User: The target is a HAD-like protein from Ascomycota.

Target sequence: MAPILKKYAAILFDLDGTLIDSTNAVIAHWTRFGNEHSIDPALILATSHGRRTIDIVRQYKPELANEEHIRALEAEIPKNNAADAKELPGARNLISRLEATGCKWAIVTSGTVALAEPWVKIMAFPRPKVFVTADSVGKGKPDPEGYLLARTLLNIPEDAAVLVVEDAPAGIRAGRAAGCDVVGLLTSHTRAEVEDAKPDFVVGDLESVEFMSRDEDGGILVLVGDPKELAN

Starting binder: FGYEDLNKEDKKDYKLQEKLLKEVEKLYKEKNPSEEVKYIAKVAYSIIRKMKKAAKEGDYEDFSFFLKNAIKLLRYAISKLKQ

Structure prediction before any mutation:
């Protein structure tokens, strides 16, 4: 898509598939879970993207779907698979600039704090002041609760424009339902899958969401779109 | 600091930024710019002011950052004006 200059009061980020590539860690995790419980791992993996671990466990092993067990289960993922995750292109540069300039930003993840905080530490990302996890909400994506909570905790006026950055259809729908503009990333899903969730923008990764400046009212000026499409 | 104090890359980029700014101003007079182009140009001018403030304050890192962003937005404005 051709780039467009936008202004937002805040930018809200998903974690897995958006800021970090945790694909191999997630595959290893659900493969182990499936084998331990005699469930085909491919079946779990086909339907797990963007969903909370408790929702997935409830589907296959409801007797294990309690907060204490899920928190313990998720804590094992970064502990056992730290080498299997890496930052996604453009993620560090963008969130580091937002943090350094005092712009409002947050992480809104389907993971529990036991999963999400270790990932942020392992990647050496700046920790956002607002960090919404599965522990923070009663309903997971595609419900907008997490993104709405982040807006509230960041003190964002109701009529202010907010950008959500997501890779999964459920998260894209959550961002839209929260009244935000949504950038869909092509980091973990096909273009057709991402576009079906109707994001406002579709880009390959966060190298196509460029921080330009913080304006005088604290607004975040970003250029969204593929810079190569200017070259014609 | 001033132009002569810049490294080689920033000297080249500064000249480019000046050229692009003149081109935007020329096309602005020749075309009927859209509201989008007007906004892009407004933001580019604001970034150039921040670039100049960084130079006055001796902040080479912020100068280079704003210089590169100004170039990107000026190129974007020119591309839109030529459509």
């Amino acid at each position: 898509m051709a780039p467009i200059l936008k202004k937002y009061a805040a930018i809200l980020f998903d974690l897995d598939g958006t800021l970090i590539d945790s694909t191999n860690a997630v595959i290893a995790h659900w493969t182990r879970f499936g084998n331990e419980h005699s469930i085909d791992p491919a079946l779990i993996l086909a339907t797990s993207h963007g969903r909370r671990t408790i929702d997935i466990v409830r589907q296959y092993k409801p007797e294990l779907a309690n907060e204490e067990h899920i928190r313990a289960l998720e804590a094992e993922i970064p502990k056992n698979n730290a080498a299997d995750a890496k930052e996604l292109p453009g993620a560090r540069n963008l969130i580091s600039r937002l943090e350094a300039t005092g712009c409002k930003w947050a992480i809104v993840t389907s993971g529990t704090v036991a999963l999400a905080e270790p990932w942020v530490k392992i990647m050496a990302f700046p920790r956002p002041k607002v960090f919404v996890t599965a522990d923070s909400v009663g309903k997971g994506k595609p419900d907008p609760e997490g993104y709405l909570l982040a807006r509230t905790l960041l003190n964002i006026p109701e009529d202010a424009a907010v950008l959500v950055v997501e890779d999964a259809p459920a998260g894209i729908r959550a961002g839209r339902a929260a009244g935000c503009d949504v950038v869909g990333l092509l980091t973990s899903h096909t273009r057709a899958e991402v576009e079906d969730a109707k994001p406002d923008f579709v880009v390959g990764d966060l190298e196509s969401v460029e921080f330009m400046s913080r304006d005088e009212d604290g607004g975040i000026l970003v250029l969204v779109g593929d810079p190569k499409e200017l070259a014609n | 600091f001033g132009y002569e104090d810049l490294n080689k890359e920033d000297k080249k980029d500064y000249k480019l930024q000046e050229k692009l700014l003149k081109e935007v101003e020329k096309l602005y007079k020749e075309k009927n710019p859209s509201e989008e182009v007007k906004y892009i140009a407004k933001v580019a001018y604001s970034i150039i002011r921040k670039m100049k403030k960084a130079a006055k304050e001796g902040d080479y890192e912020d100068f280079s950052f704003f210089l590169k962003n100004a170039i990107k937005l000026l190129r974007y404005a020119i591309s839109k004006l030529k459509q």

All the structures and changes in binding we discuss are computed rather than measured. In the first trial, what happens to binding in the binder's Asn69Met variant?

Reply: It likely goes down. Asn69, on the binder's third helix, rests against the target's Met212 and hydrogen-bonds to its backbone. Methionine has no amide to make that bond, which may explain the drop, though the variant cannot be placed on the target reliably. The starting design remains the parent, the best design so far.

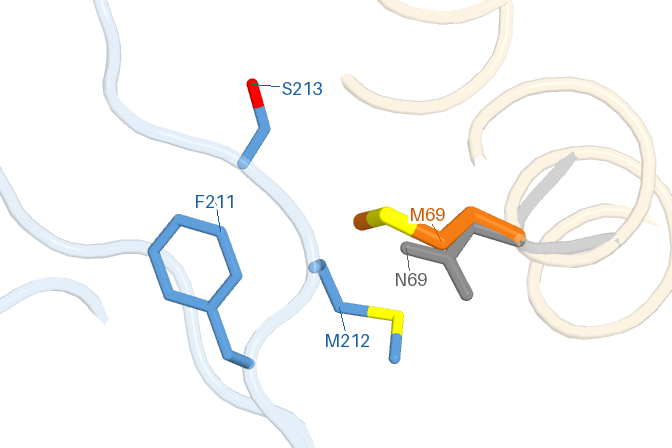
Asn69Met is overlaid on the parent's pose near target Phe211, Met212 and Ser213, with the old side chain gray, the new one orange and target residues blue. Each close-up shows one of several predicted models, with close polar atoms joined by dashes; the description keeps to bonds found in a majority of the models.

User: Does Tyr39Phe reduce binding to the target?

Reply: No, it is predicted to increase it greatly. Tyr39, on the binder's second helix, lies against the target's Leu5. Phenylalanine keeps that contact and adds target Leu221. Without the hydroxyl, the ring may settle more easily against these two nonpolar strand residues. This variant becomes the parent.

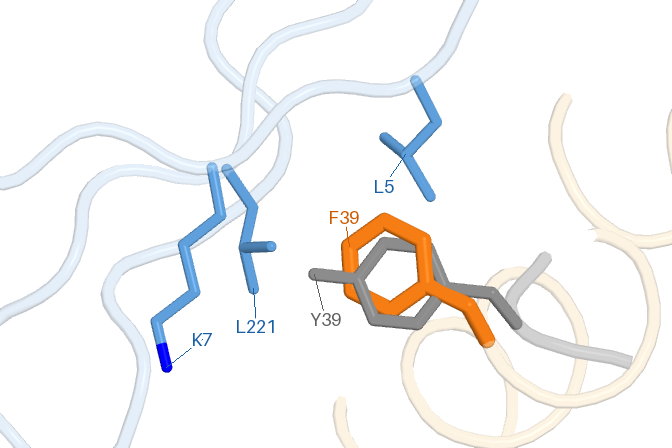
Tyr39Phe is shown with target Leu5, Lys7 and Leu221.

User: With Asn69Ser, is binding tightened or loosened?

Reply: Loosened a great deal, by the look of the prediction. In this parent, Asn69 hydrogen-bonds to the backbone of both Phe211 and Met212 on the target. Serine is polar too, but may be too short to reach them. The variant's placement is too uncertain to confirm that.

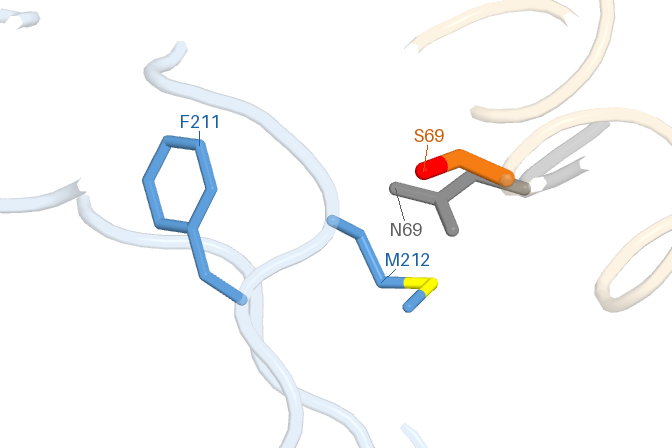
Asn69Ser is shown with target Phe211 and Met212.

User: Does Ile47Met leave binding unchanged?

Reply: No, predicted binding falls sharply. Ile47, on the second helix, sits against the target's Met212 and Ser213. A compact, branched side chain may fit there better than a long, flexible one, but the variant yields no dependable arrangement to inspect. Ile47 stays.

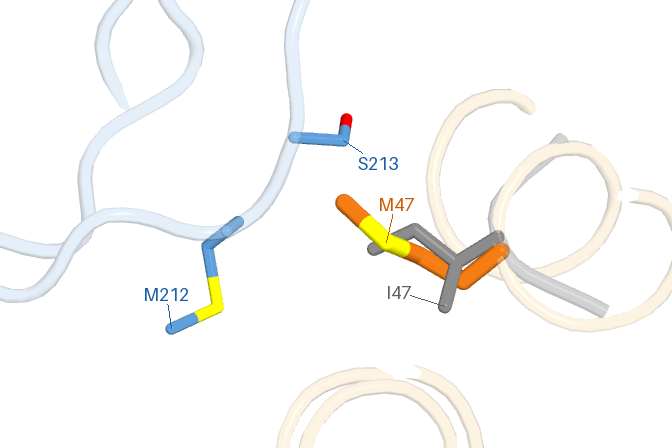
Ile47Met is overlaid on the parent's pose beside target Met212 and Ser213.

User: What's the effect of Tyr76Leu on binding?

Reply: Positive, and strongly so in the prediction. Tyr76, on the third helix, hydrogen-bonds to the backbone of target Pro3 and touches target Ile4, Leu223 and Leu230. Leucine keeps only the Leu230 contact, so the contacts alone don't explain the gain. Perhaps the smaller side chain lets the rest of the helix seat better. The parent now carries Phe39 and Leu76.

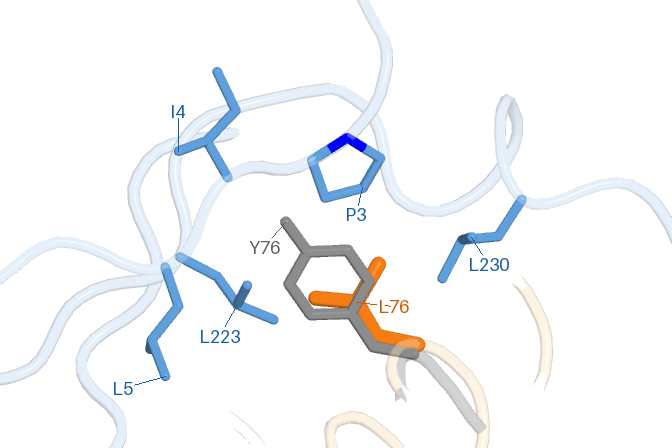
Tyr76Leu is shown with target Pro3, Ile4, Leu223 and Leu230.

User: What happens to binding in the Phe39Met variant?

Reply: It likely drops. Methionine is still nonpolar and still meets the target's Leu5, but it loses target Leu221. It may cover this patch less well than the flat ring does. The parent keeps Phe39.

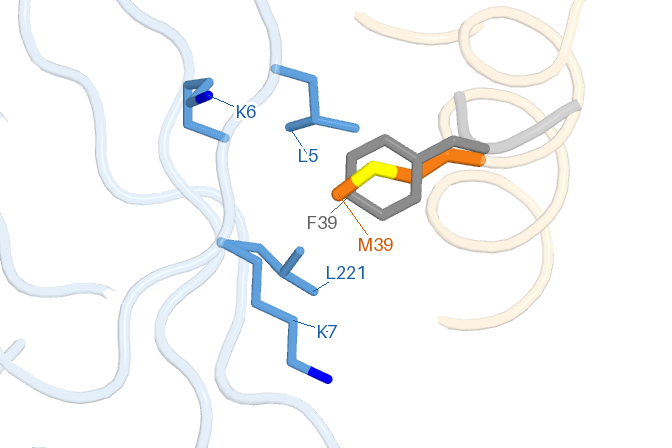
Phe39Met is shown with target Leu5 and Leu221.

User: Does Val43Met reduce binding?

Reply: Yes, it is expected to. Val43, one helical turn from Phe39, shares the target's Leu5 and Leu221 with it. Methionine keeps both and extends to target Asp215. Elsewhere, though, binder Asp62 loses its salt bridge to target Arg97, and binder Asn69 loses its bond to the backbone of target Phe211. The added bulk may nudge the binder out of position, so Val43 stays.

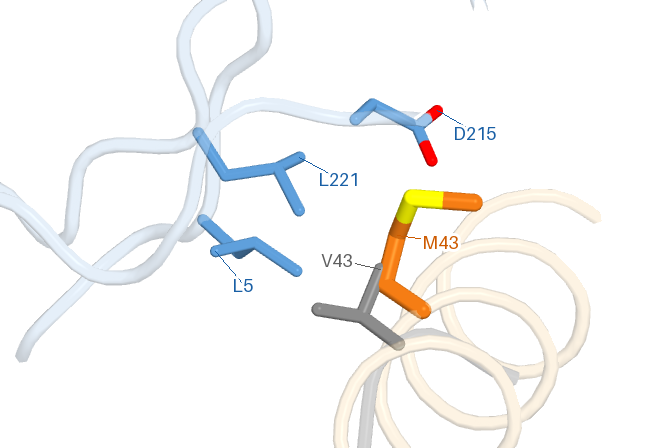
Val43Met is shown with target Leu5, Asp215 and Leu221.

User: With Phe39Val, is binding tightened or loosened?

Reply: Much looser, going by the prediction. Where phenylalanine spans the target's Leu5 and Leu221, valine makes no consistent contact at all. It is nonpolar but seems too short to reach them, and the swap is dropped.

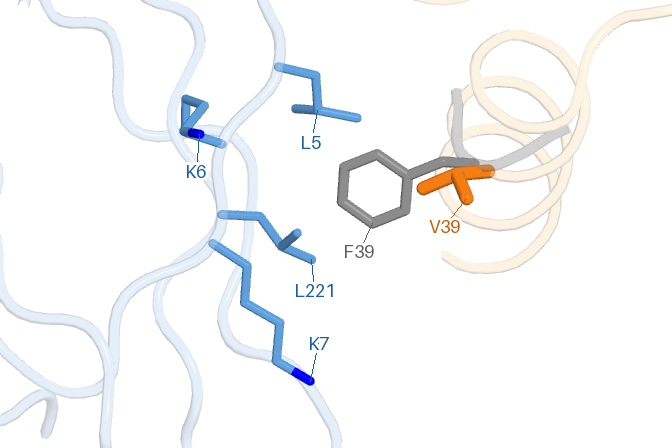
Phe39Val is shown with target Leu5 and Leu221.

User: Does Phe39Pro leave binding unchanged?

Reply: No, modelled binding goes down. Proline only grazes the target's Leu5 and gives up target Leu221. It also lacks the backbone NH used in helical hydrogen bonds, yet it fares less badly than valine, so lost packing is the simpler guess. The parent stands.

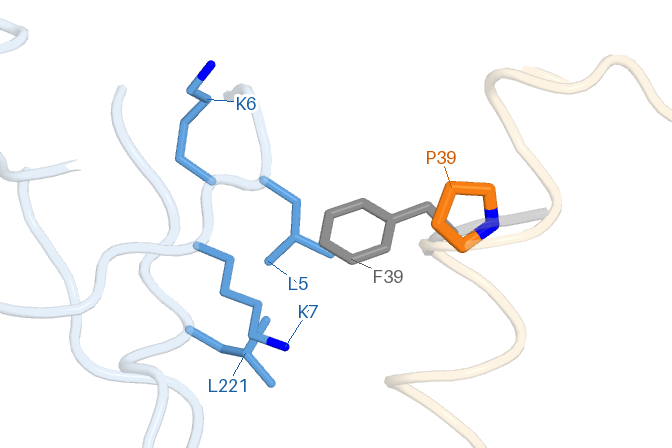
Phe39Pro is shown with target Leu5 and Leu221.

User: What's the effect of Phe39Glu?

Reply: Neutral, as predicted. Glutamate hardly brushes the target's Leu5 and misses target Leu221, and binder Leu73 loses its own contact with Leu5. The contacts don't explain why binding holds, and they show that packing cannot be the whole story at position 39. With no gain, Phe39 stays.

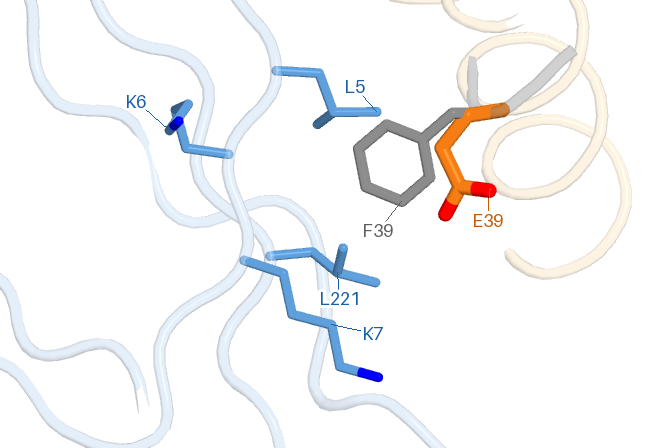
Phe39Glu is shown with target Leu5, Lys6, Lys7 and Leu221.

User: What happens to binding in the Phe65His variant?

Reply: It likely goes down a long way. Phe65, on the third helix, lies against the target's Arg97 and Phe211. Histidine keeps touching Arg97 and even hydrogen-bonds to it, but no longer meets Phe211. The new bond apparently cannot make up for the nonpolar contact between the two phenyl rings. Phe65 is retained.

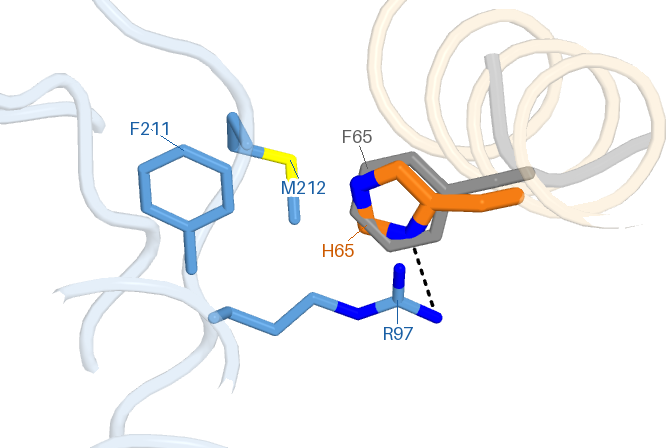
Phe65His is shown with target Arg97 and Phe211.

User: Does Arg75Glu reduce binding?

Reply: Yes, the prediction says it does. Neither arginine nor glutamate at this third-helix position has a lasting contact with the target, so direct interactions don't account for it. Reversing the charge could alter longer-range attraction or the helix itself. The parent keeps Arg75.

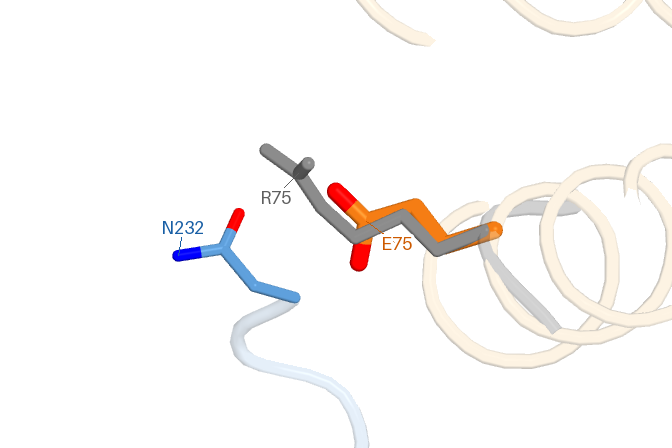
Arg75Glu is shown with target Asn232.

User: With Asn69Ile, is binding tightened or loosened?

Reply: Considerably loosened, by the look of the model. Isoleucine still touches the target's Met212 but cannot make asparagine's hydrogen bonds to the target backbone. Binder Ile47 also comes away from target Met212 and Ser213, and the salt bridge from binder Asp62 to target Arg97 disappears. Together with the methionine and serine results, this suggests that Asn69's amide holds the binder in register along the target strand.

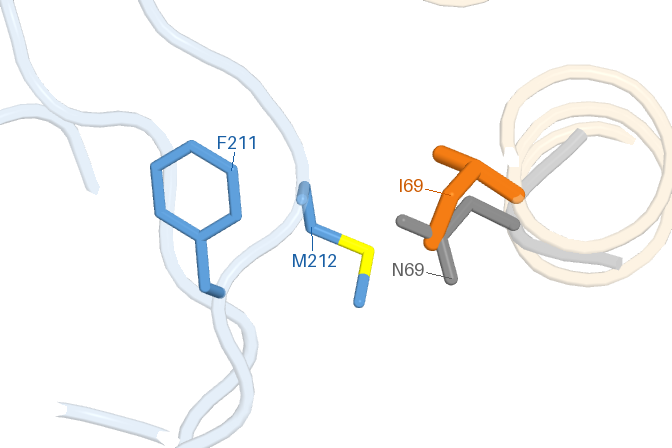
Asn69Ile is shown with target Phe211 and Met212.

User: Does Phe39Trp leave binding unchanged?

Reply: No, computed binding declines. Tryptophan keeps the target's Leu5 and Leu221 and spreads onto target Lys6 and Lys7. Touching more of the target brings no benefit here, perhaps because the larger ring fits awkwardly. Phe39 stays.

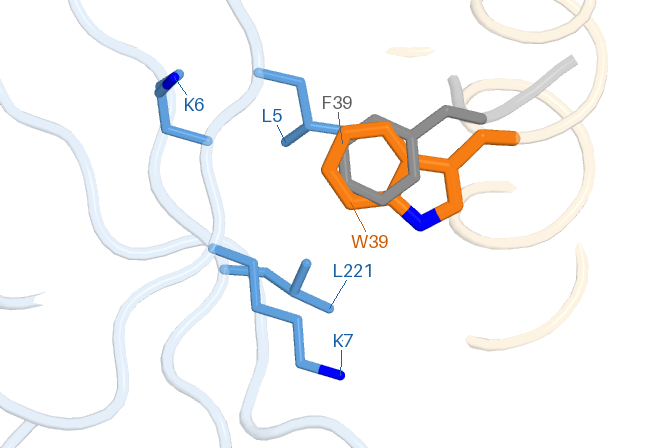
Phe39Trp is shown with target Leu5, Lys6, Lys7 and Leu221.

User: What's the effect of Leu76Gly?

Reply: Negative, according to the prediction. Leucine rests on Leu230 in a target loop, whereas glycine, with no side chain, scarcely reaches it. Glycine also tends to destabilize helices. Since leucine outperforms both tyrosine and glycine, a medium-sized nonpolar residue seems to suit this spot, and it stays.

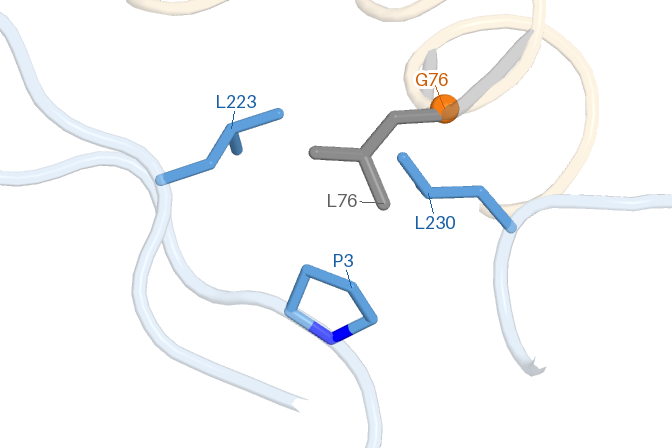
Leu76Gly is shown with target Pro3, Leu223 and Leu230.

User: What happens to binding in the Phe66Tyr variant?

Reply: It likely goes up. Phe66, on the third helix, only skims the target's Met212 and Ser213. Tyrosine makes firm contact with Ser213, and binder Lys50 now leans on that serine too. The hydroxyl lengthens the side chain and may suit a polar neighbor, though no hydrogen bond from it appears. Tyr66 joins Phe39 and Leu76 in the parent.

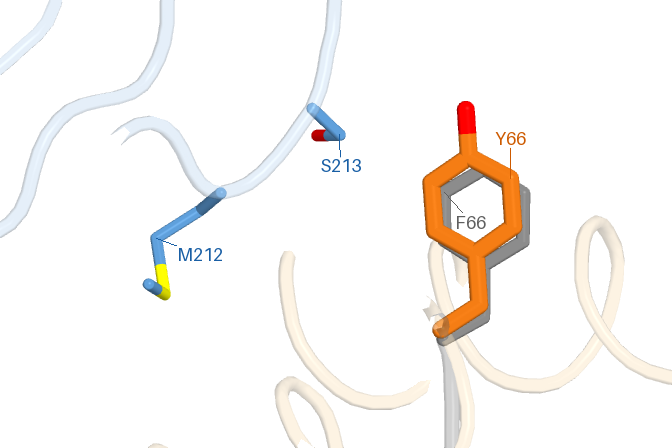
Phe66Tyr is shown with target Met212 and Ser213.

User: Does Lys50Asp reduce binding?

Reply: No, predicted binding holds. Lys50, on the second helix, touches the target's Ser213 and hydrogen-bonds to the backbone of target Arg214. The shorter, oppositely charged aspartate loses that bond and only just reaches Ser213. Those contacts therefore look dispensable, but the swap gains nothing and the parent keeps Lys50.

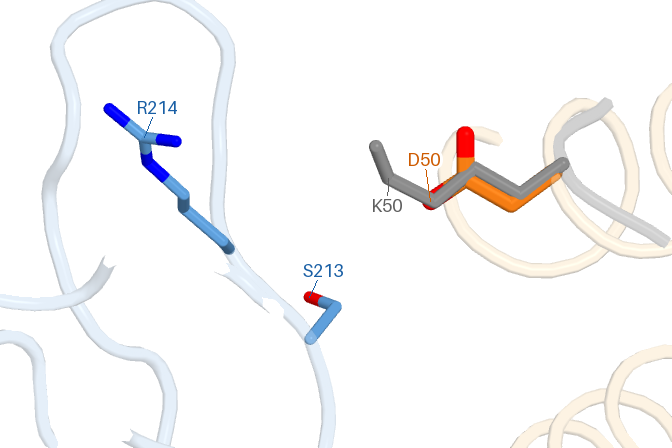
Lys50Asp is shown with target Ser213 and Arg214.

User: With Asp13Asn, is binding tightened or loosened?

Reply: Seemingly neither, in the prediction. Position 13 is on the binder's first helix, away from the interface, and neither residue engages the target. Removing the charge there appears to matter little, so Asp13 stays.

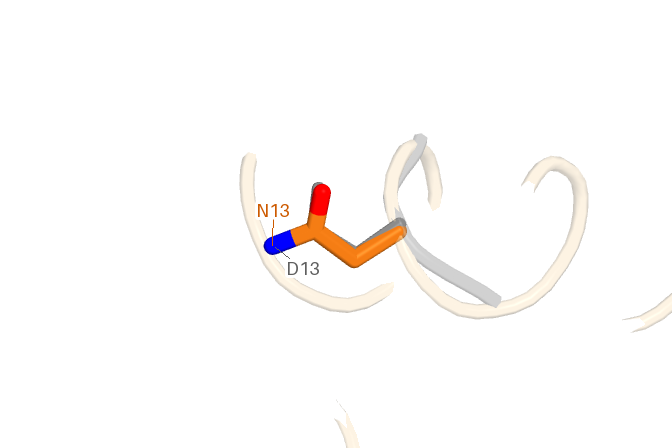
Asp13Asn is shown with no target residue near enough to draw.

User: Which design comes out best overall?

Reply: The one carrying Tyr39Phe, Tyr76Leu and Phe66Tyr. It is predicted to bind far better than the starting design, with a confidently modelled interface.

Final binder: FGYEDLNKEDKKDYKLQEKLLKEVEKLYKEKNPSEEVKFIAKVAYSIIRKMKKAAKEGDYEDFSFYLKNAIKLLRLAISKLKQ

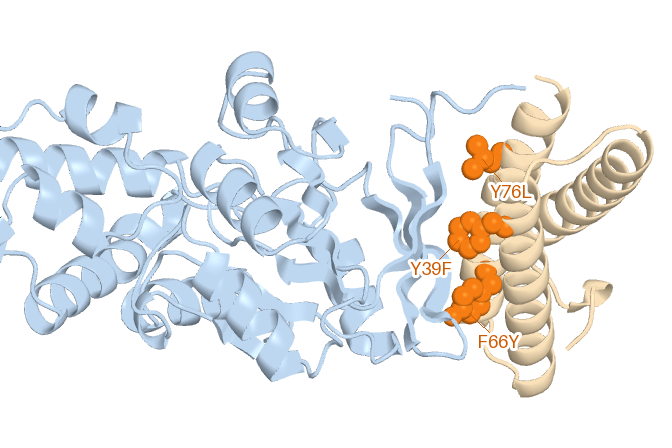
The final complex shows the target in pale blue and the binder in pale orange, with side chains that differ from the start as orange spheres.

User: What does this target want from a binder?

Reply: The predictions favor two helices laid against the target's strands, with nonpolar side chains of well-matched size around one polar anchor. That anchor is binder Asn69, whose amide bonds to the backbone of target Phe211 and Met212.

On the binder's second helix, they favor phenylalanine at 39 and a small valine at 43 over target Leu5 and Leu221, although glutamate at 39 does about as well for unclear reasons. Compact Ile47 suits target Met212 and Ser213. On the third helix, they favor Phe65 against target Arg97 and Phe211, Tyr66 against target Ser213, and Leu76 against target Leu230. Binder Leu73 adds packing, and binder Asp62 and Lys72 form salt bridges with target Arg97 and Glu210, though no swap tests these three.

The predictions argue against replacing Asn69, putting methionine at 43 or 47, trading Phe65 for histidine, or reversing the charge at 75. They also disfavor tyrosine, tryptophan, methionine, valine and proline at 39, and tyrosine or glycine at 76. An extra contact or hydrogen bond is no guarantee of tighter predicted binding, so check what a swap disturbs as well as what it adds.